# Varying a minibinder against mouse C1q subunit B

The target was the C1q domain of mouse complement C1q subcomponent subunit B: GATQKVAFSALRTINSPLRPNQVIRFEKVITNANENYEPRNGKFTCKVPGLYYFTYHASSRGNLCVNLVRGRDRDSMQKVVTFCDYAQNTFQVTTGGVVLKLEQEEVVHLQATDKNSLLGIEGANSIFTGFLLFPDMDA

The starting binder, 82 residues long, was: GEINIDFDYDDEITEEFMLNLLNFIRENLAFARDNYLLYGGDPQAILYVNIMGELLVFPYDKRDPDDIDRILEAVRRYLRSR

Co-folded model of the target and the binder:
């Protein structure tokens, strides 16, 4: 039914410097089927256990390293993968992606690092996307 | 055009904060200049920097190679006066 249609894509248009360890908020929703993504805090919460694909595209003019993190609460968040790109005075779009097996109520979000050159302006769109590939059969 | 930067900072202004903001402003101005140099358009812009409710406004000429540094110096001076 409706719980099988889990997908979101959201843009970041907040043009504000990020701090290390900050949740990167993508506040402008393009798609948010099943409402599992919360644009006010930038976090995806798994409701249907299964395999998920997450990807991001980030517009940058400097050094950018982004963590993708998962966990059940703030004290249990773990870095799954870190994506880095290093540039000097060059505009670029960096990207990363991963397939994750998620349990119900696990949270996924992108996290800033001390390499935090991420633009949130018109013509320099940055986007976070996730969707369900395969639900667990026993769920 | 307009270049809007909103800085929502809850903590005290530190040297690290000041450097981070200055670098972010530089990146925004350079991006706008590079876009102008590649694709044309309006050579003039206005930079709006909202620092915790205080609005700074700077005219920006993308053709002037000294304008980025001029703006950064003015912002640095403002931040150090606080």
């Amino acid at each position: 039914g409706a719980t099988q249609k889990v997908a979101f894509s959201a843009l970041r248009t907040i043009n504000s410097p990020l701090r290390p360890n900050q949740v990167i908020r993508f506040e402008k929703v393009i798609t948010n089927a099943n409402e599992n993504y919360e644009p006010r805090n930038g976090k995806f919460t798994c409701k249907v256990p299964g395999l998920y694909y997450f990807t991001y595209h980030a517009s940058s003019r400097g050094n950018l390293c982004v963590n993708l993190v998962r966990g059940r609460d703030r004290d249990s968040m773990q870095k799954v993968v870190t994506f880095c790109d290093y540039a000097q005075n060059t505009f670029q779009v960096t990207t990363g992606g991963v397939v994750l097996k998620l349990e119900q109520e696990e949270v996924v979000h992108l996290q800033a690092t001390d390499k935090n050159s991420l633009l949130g302006i018109e013509g320099a769109n940055s986007i976070f996307t996730g969707f369900l590939l395969f639900p667990d059969m026993d769920a | 055009g307009e270049i809007n930067i909103d800085f929502d900072y809850d903590d005290e202004i530190t040297e690290e904060f000041m450097l981070n903001l200055l670098n972010f402003i530089r990146e925004n101005l350079a991006f706008a200049r590079d876009n102008y140099l590649l694709y044309g358009g309006d050579p003039q812009a206005i930079l709006y920097v909202n620092i915790m409710g205080e609005l700074l406004v700077f005219p920006y000429d993308k053709r002037d190679p000294d304008d980025i540094d001029r703006i950064l110096e003015a912002v640095r001076r403002y931040l150090r006066s606080r």

The site consisted mostly of target loops. The binder's first strand ran alongside target N15, S16 and P17, and the loop after it reached target R19. Its first helix crossed the same stretch, then passed target S117, R61 and a nonpolar patch of F91, L119, I121 and A124.

All structures and binding effects here were computed from modelled interfaces, not measured. Each mutant was made from, and compared with, the best design so far, called the parent.

## 1. E to S at position 27, N to L at position 28

This mutant was predicted to bind worse. In the parent's helix, E27 hydrogen-bonded to target S117, and N28 to target N15. Serine has less reach and leucine's side chain cannot hydrogen-bond, so both links may have suffered, but the mutant could not be placed reliably on the target.

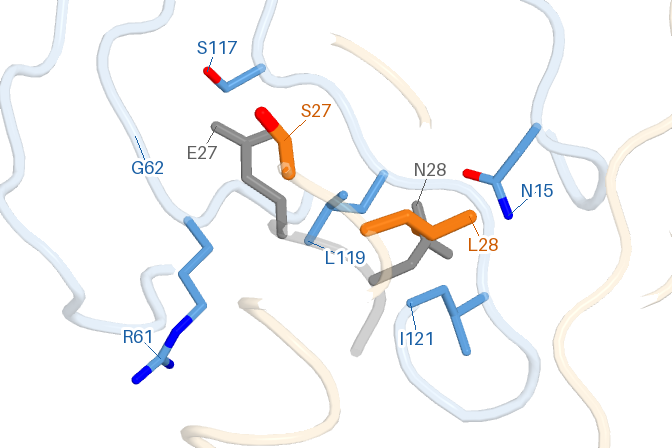
Binder changes E to S at 27 and N to L at 28, with old side chains gray, new ones orange, and target residues including N15 and S117 blue. These views use one predicted model apiece and draw its polar contacts as dashes; a bond that most other predictions lack is treated as absent in the text.

## 2. D to E at position 6, E to L at position 27

The predicted effect was negative. The parent's strand residue D6 had made backbone hydrogen bonds with target N15 and S16. Leucine at 27 could not supply the side-chain bond to target S117, a plausible cost, though the new binding mode was too uncertain to check.

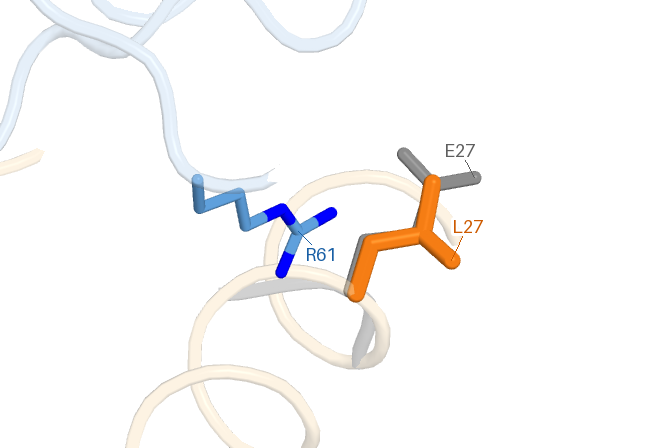
E to L at binder position 27 near target R61, with the old binder laid onto the new pose.

## 3. D to E at position 6, A to E at position 30

The predicted effect was probably negative. Helix residue A30 had rested against target R61. A glutamate might be expected to suit that arginine, but without a trustworthy model of the complex, the contacts left the result unexplained.

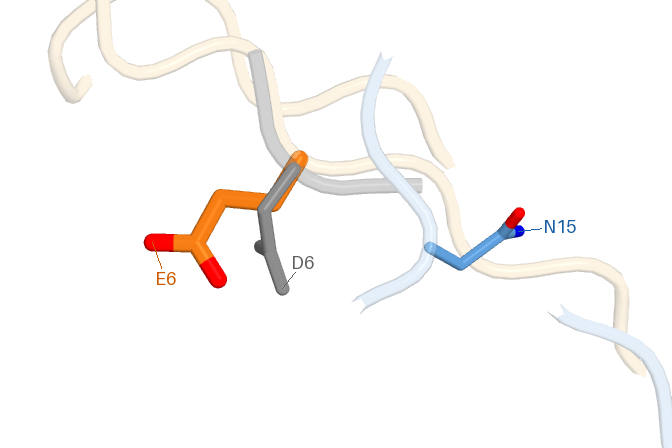
D to E at binder position 6, beside target N15.

## 4. F to D at position 17, N to L at position 20

This mutant was predicted to bind far better and became the parent. Helix residue F17 had no consistent target contact, whereas D17 formed a salt bridge with target R19. Binder N20 had hydrogen-bonded to the backbone of target L18; its replacement, L20, lay against target R19.

Arginine has a charged tip on a hydrocarbon stem, so an acid and a leucine can complement different parts of it. That may explain the gain, although neither change was tested alone.

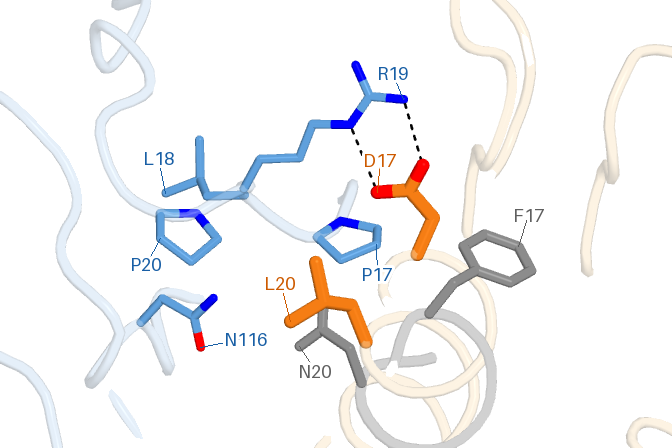
F to D at binder position 17 and N to L at 20, with target P17, L18 and R19.

## 5. L to M at position 21, E to D at position 27

These helix changes were expected to hurt greatly. Binder L21 had only grazed target P17, while E27 had both touched and hydrogen-bonded to target S117. Both substitutions were chemically mild, yet no dependable bound arrangement emerged, leaving the cause unclear.

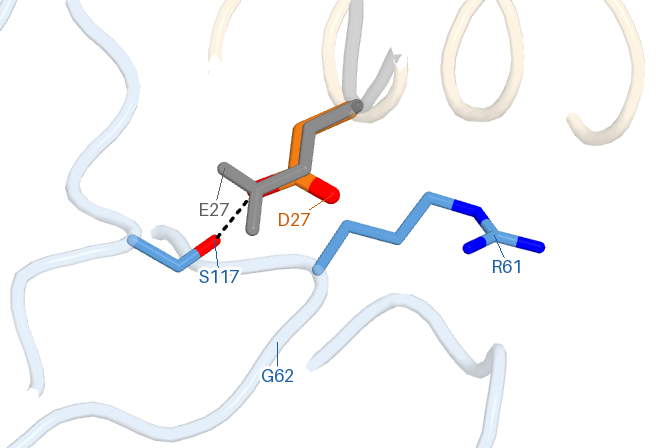
E to D at binder position 27, with target R61, G62 and S117.

## 6. Y to E at position 9, F to S at position 24

Predicted binding was far worse. The parent's loop residue Y9 hydrogen-bonded to the backbone of target P17 and leaned on target R19, while its helix residue F24 covered target N15, S16 and P17. Losing both rings presumably stripped much of the packing around this target loop, though the mutant's placement was uncertain.

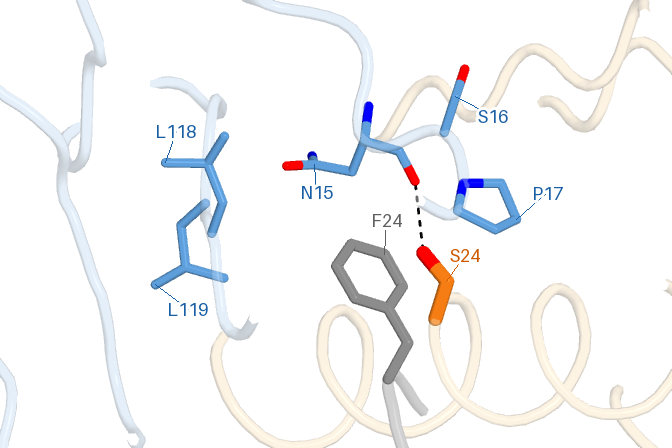
F to S at binder position 24, with target N15, S16 and P17.

## 7. Y to E at position 9, E to D at position 12

The predicted effect of these loop changes was strongly negative. Binder E9 kept none of the tyrosine's contacts, while position 12 only brushed target R19 before and after. The strand also shifted: backbone pairing with target N15 passed from binder D6 to N4. This suggested that glutamate could not steady the region as tyrosine had, although the change at 12 may have contributed.

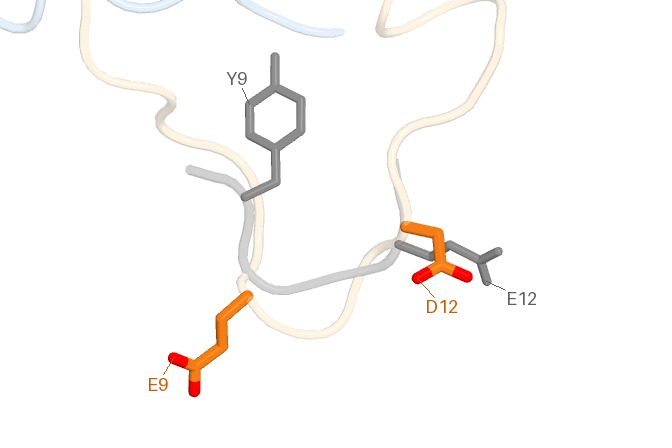
Y to E at binder position 9 and E to D at 12, with the old binder laid onto the new pose.

## 8. Y to M at position 9, F to W at position 24

Predicted binding was essentially unchanged, and the parent stayed. Binder M9 hardly reached target P17 and R19. The larger W24 kept the phenylalanine's contacts, extended to target S117 and L119, and hydrogen-bonded to target N15. Elsewhere, binder D8 gained a salt bridge with target R25, but F31 lost contact with target L119 and I121. Gains and losses may have cancelled.

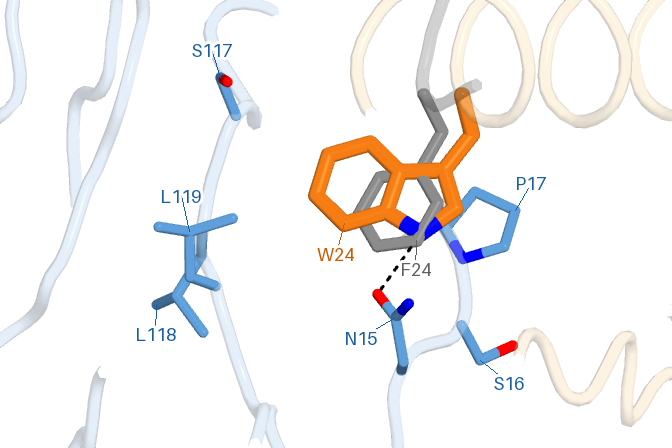
F to W at binder position 24, with target N15, P17, S117 and L119.

## 9. E to D at position 27, A to E at position 30

This pair was expected to help, and both changes were carried forward. The shorter D27 retained the hydrogen bond to target S117. Binder E30 still lay against target R61 and added a salt bridge, joining the one from binder D34.

That charge pairing was a plausible source of the gain. Each change had earlier appeared in a less favored mutant, a reminder that a pair's result need not apply to each member.

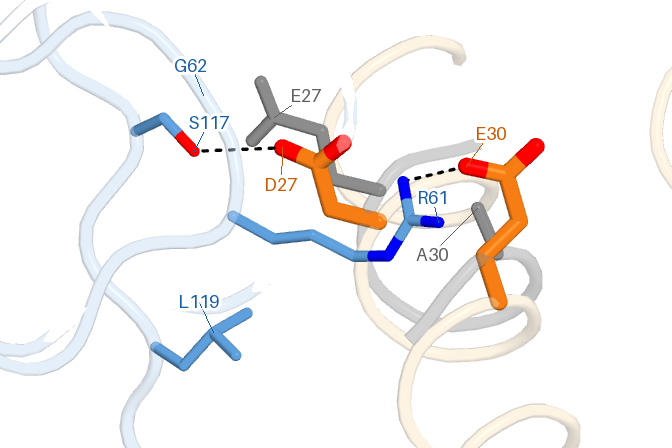
E to D at binder position 27 and A to E at 30, with target R61 and S117.

## 10. N to L at position 4, F to I at position 31

The mutant was predicted to bind worse than the new parent. On the strand, L4 preserved the backbone hydrogen bond to target N15. On the helix, I31 touched target R61 and L119 but lost the phenylalanine's contacts with target F91 and I121. Binder D27 also lost its bond to target S117. The smaller, branched side chain probably could not span the nonpolar patch.

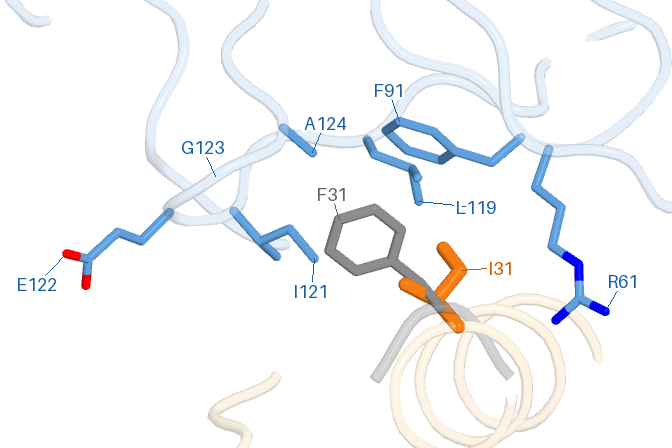
F to I at binder position 31, with target R61, F91, L119 and I121.

## 11. D to S at position 6, F to Y at position 7

Together, these strand changes were expected to hurt. Binder S6 kept the backbone pairing with target N15 but lost the bond to target S16. Binder Y7 stayed against target P17 and added a hydrogen bond to target R19, while L20 shifted from target R19 to L18. The losses apparently outweighed the new bond.

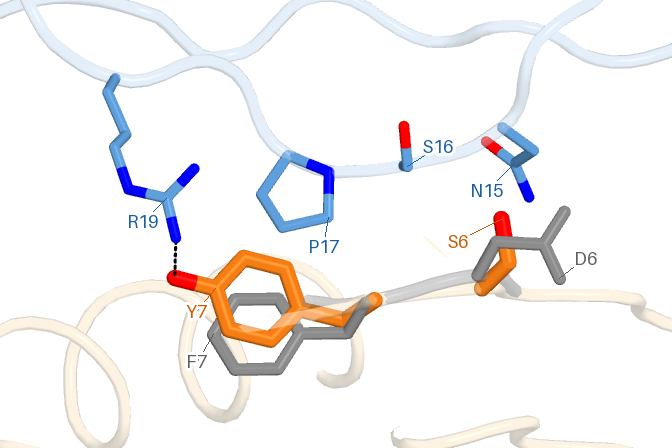
D to S at binder position 6 and F to Y at 7, with target N15, S16, P17 and R19.

## 12. D to E at position 6, I to N at position 13

The predicted effect was negative. Binder E6 kept the backbone bonds, and loop position 13 had no stable target contact in either form. Farther away, some packing was gained, but D27 lost its bond to target S117 and E30 no longer lay against target R61. Contacts at the changed positions did not explain the decline.

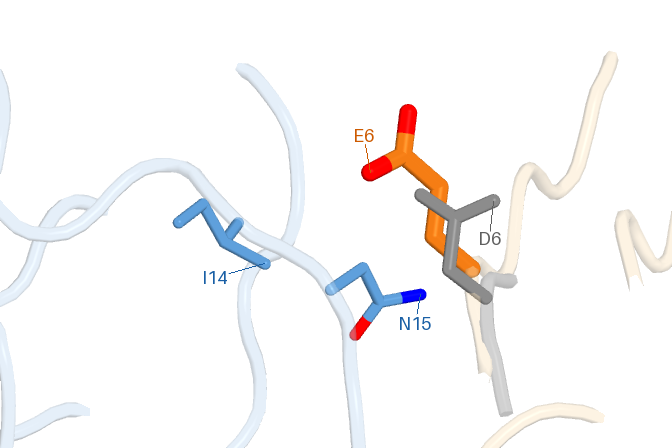
D to E at binder position 6, with target I14 and N15.

## 13. N to R at position 4, E to D at position 12

This mutant was predicted to bind about as well as the parent and was not kept. Binder R4 retained the backbone hydrogen bond to target N15, a kind of contact that can survive a side-chain swap. Neither acid at 12 engaged the target consistently. Shifts elsewhere, including loss of binder D6's bond to target S16, had little apparent net effect.

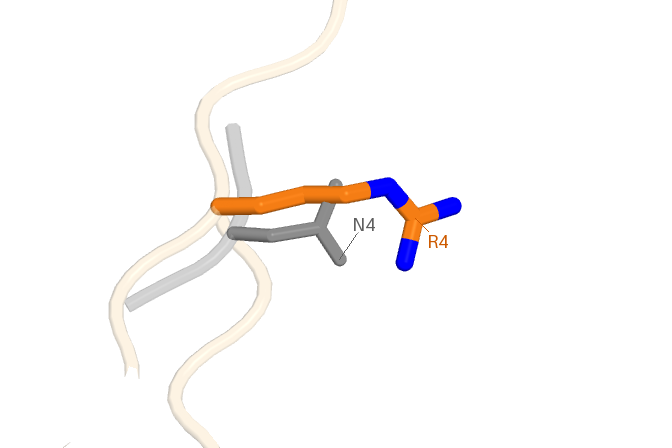
N to R at binder position 4.

## 14. F to Y at position 7, N to R at position 35

Predicted binding was slightly better, and both changes were kept. Binder Y7 traded packing against target P17 for a hydrogen bond to target R19, while helix position 35 had no lasting target contact before or after. Binder Y9 gained a bond to the backbone of target R19, L20 reached target L18, and binder R33 no longer sat near the like-charged target R61. Better enclosure of R19 or reduced repulsion could have helped, but neither change was isolated.

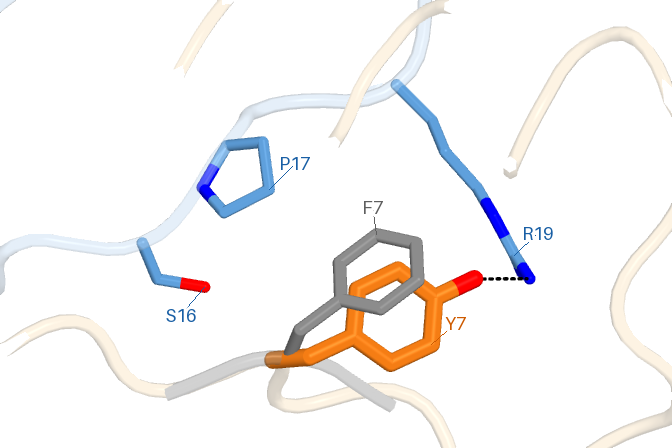
F to Y at binder position 7, with target S16, P17 and R19.

## The final design and the target's preferences

Mutant 14 was the best overall, predicted to bind far better than the start, with moderate confidence in its modelled interface. It carried D17 and L20 from mutant 4, D27 and E30 from mutant 9, and its own Y7 and R35.

Its sequence was: GEINIDYDYDDEITEEDMLLLLNFIRDNLEFARDRYLLYGGDPQAILYVNIMGELLVFPYDKRDPDDIDRILEAVRRYLRSR

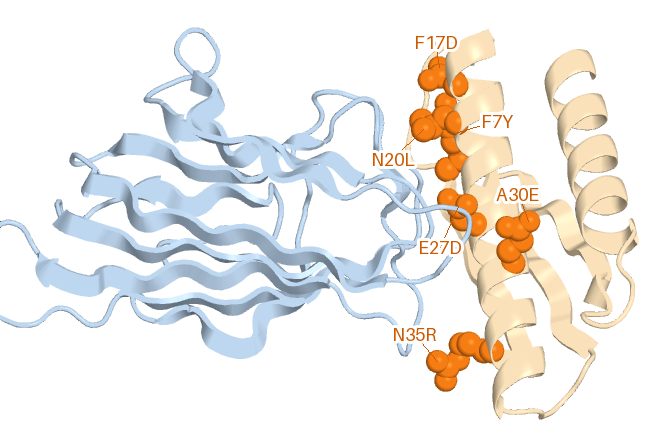
The final complex, with the target pale blue, the binder pale orange, and side chains that differ from the start as orange spheres.

The predictions favored surrounding the site's arginines with both acids and packing surfaces. Target R19 was met by binder D11 and D17 for charge, L20 and Y9 for packing, and Y7 for hydrogen bonding. Target R61 paired with binder E30 and D34.

They also favored aromatic rings at binder position 24, over target N15 to P17, and at 31, across target F91, L119 and I121. Polar side chains at binder 27 and 28 supplied hydrogen bonds to target S117 and N15, while the strand held the target loop through backbone bonds at positions 4 and 6.

Changes to avoid included glutamate at binder position 9, serine at 24, serine or leucine at 27, leucine at 28, isoleucine at 31, and glutamate or serine at 6. Each was tested only alongside another change, so these cautions remained inferences from the predictions.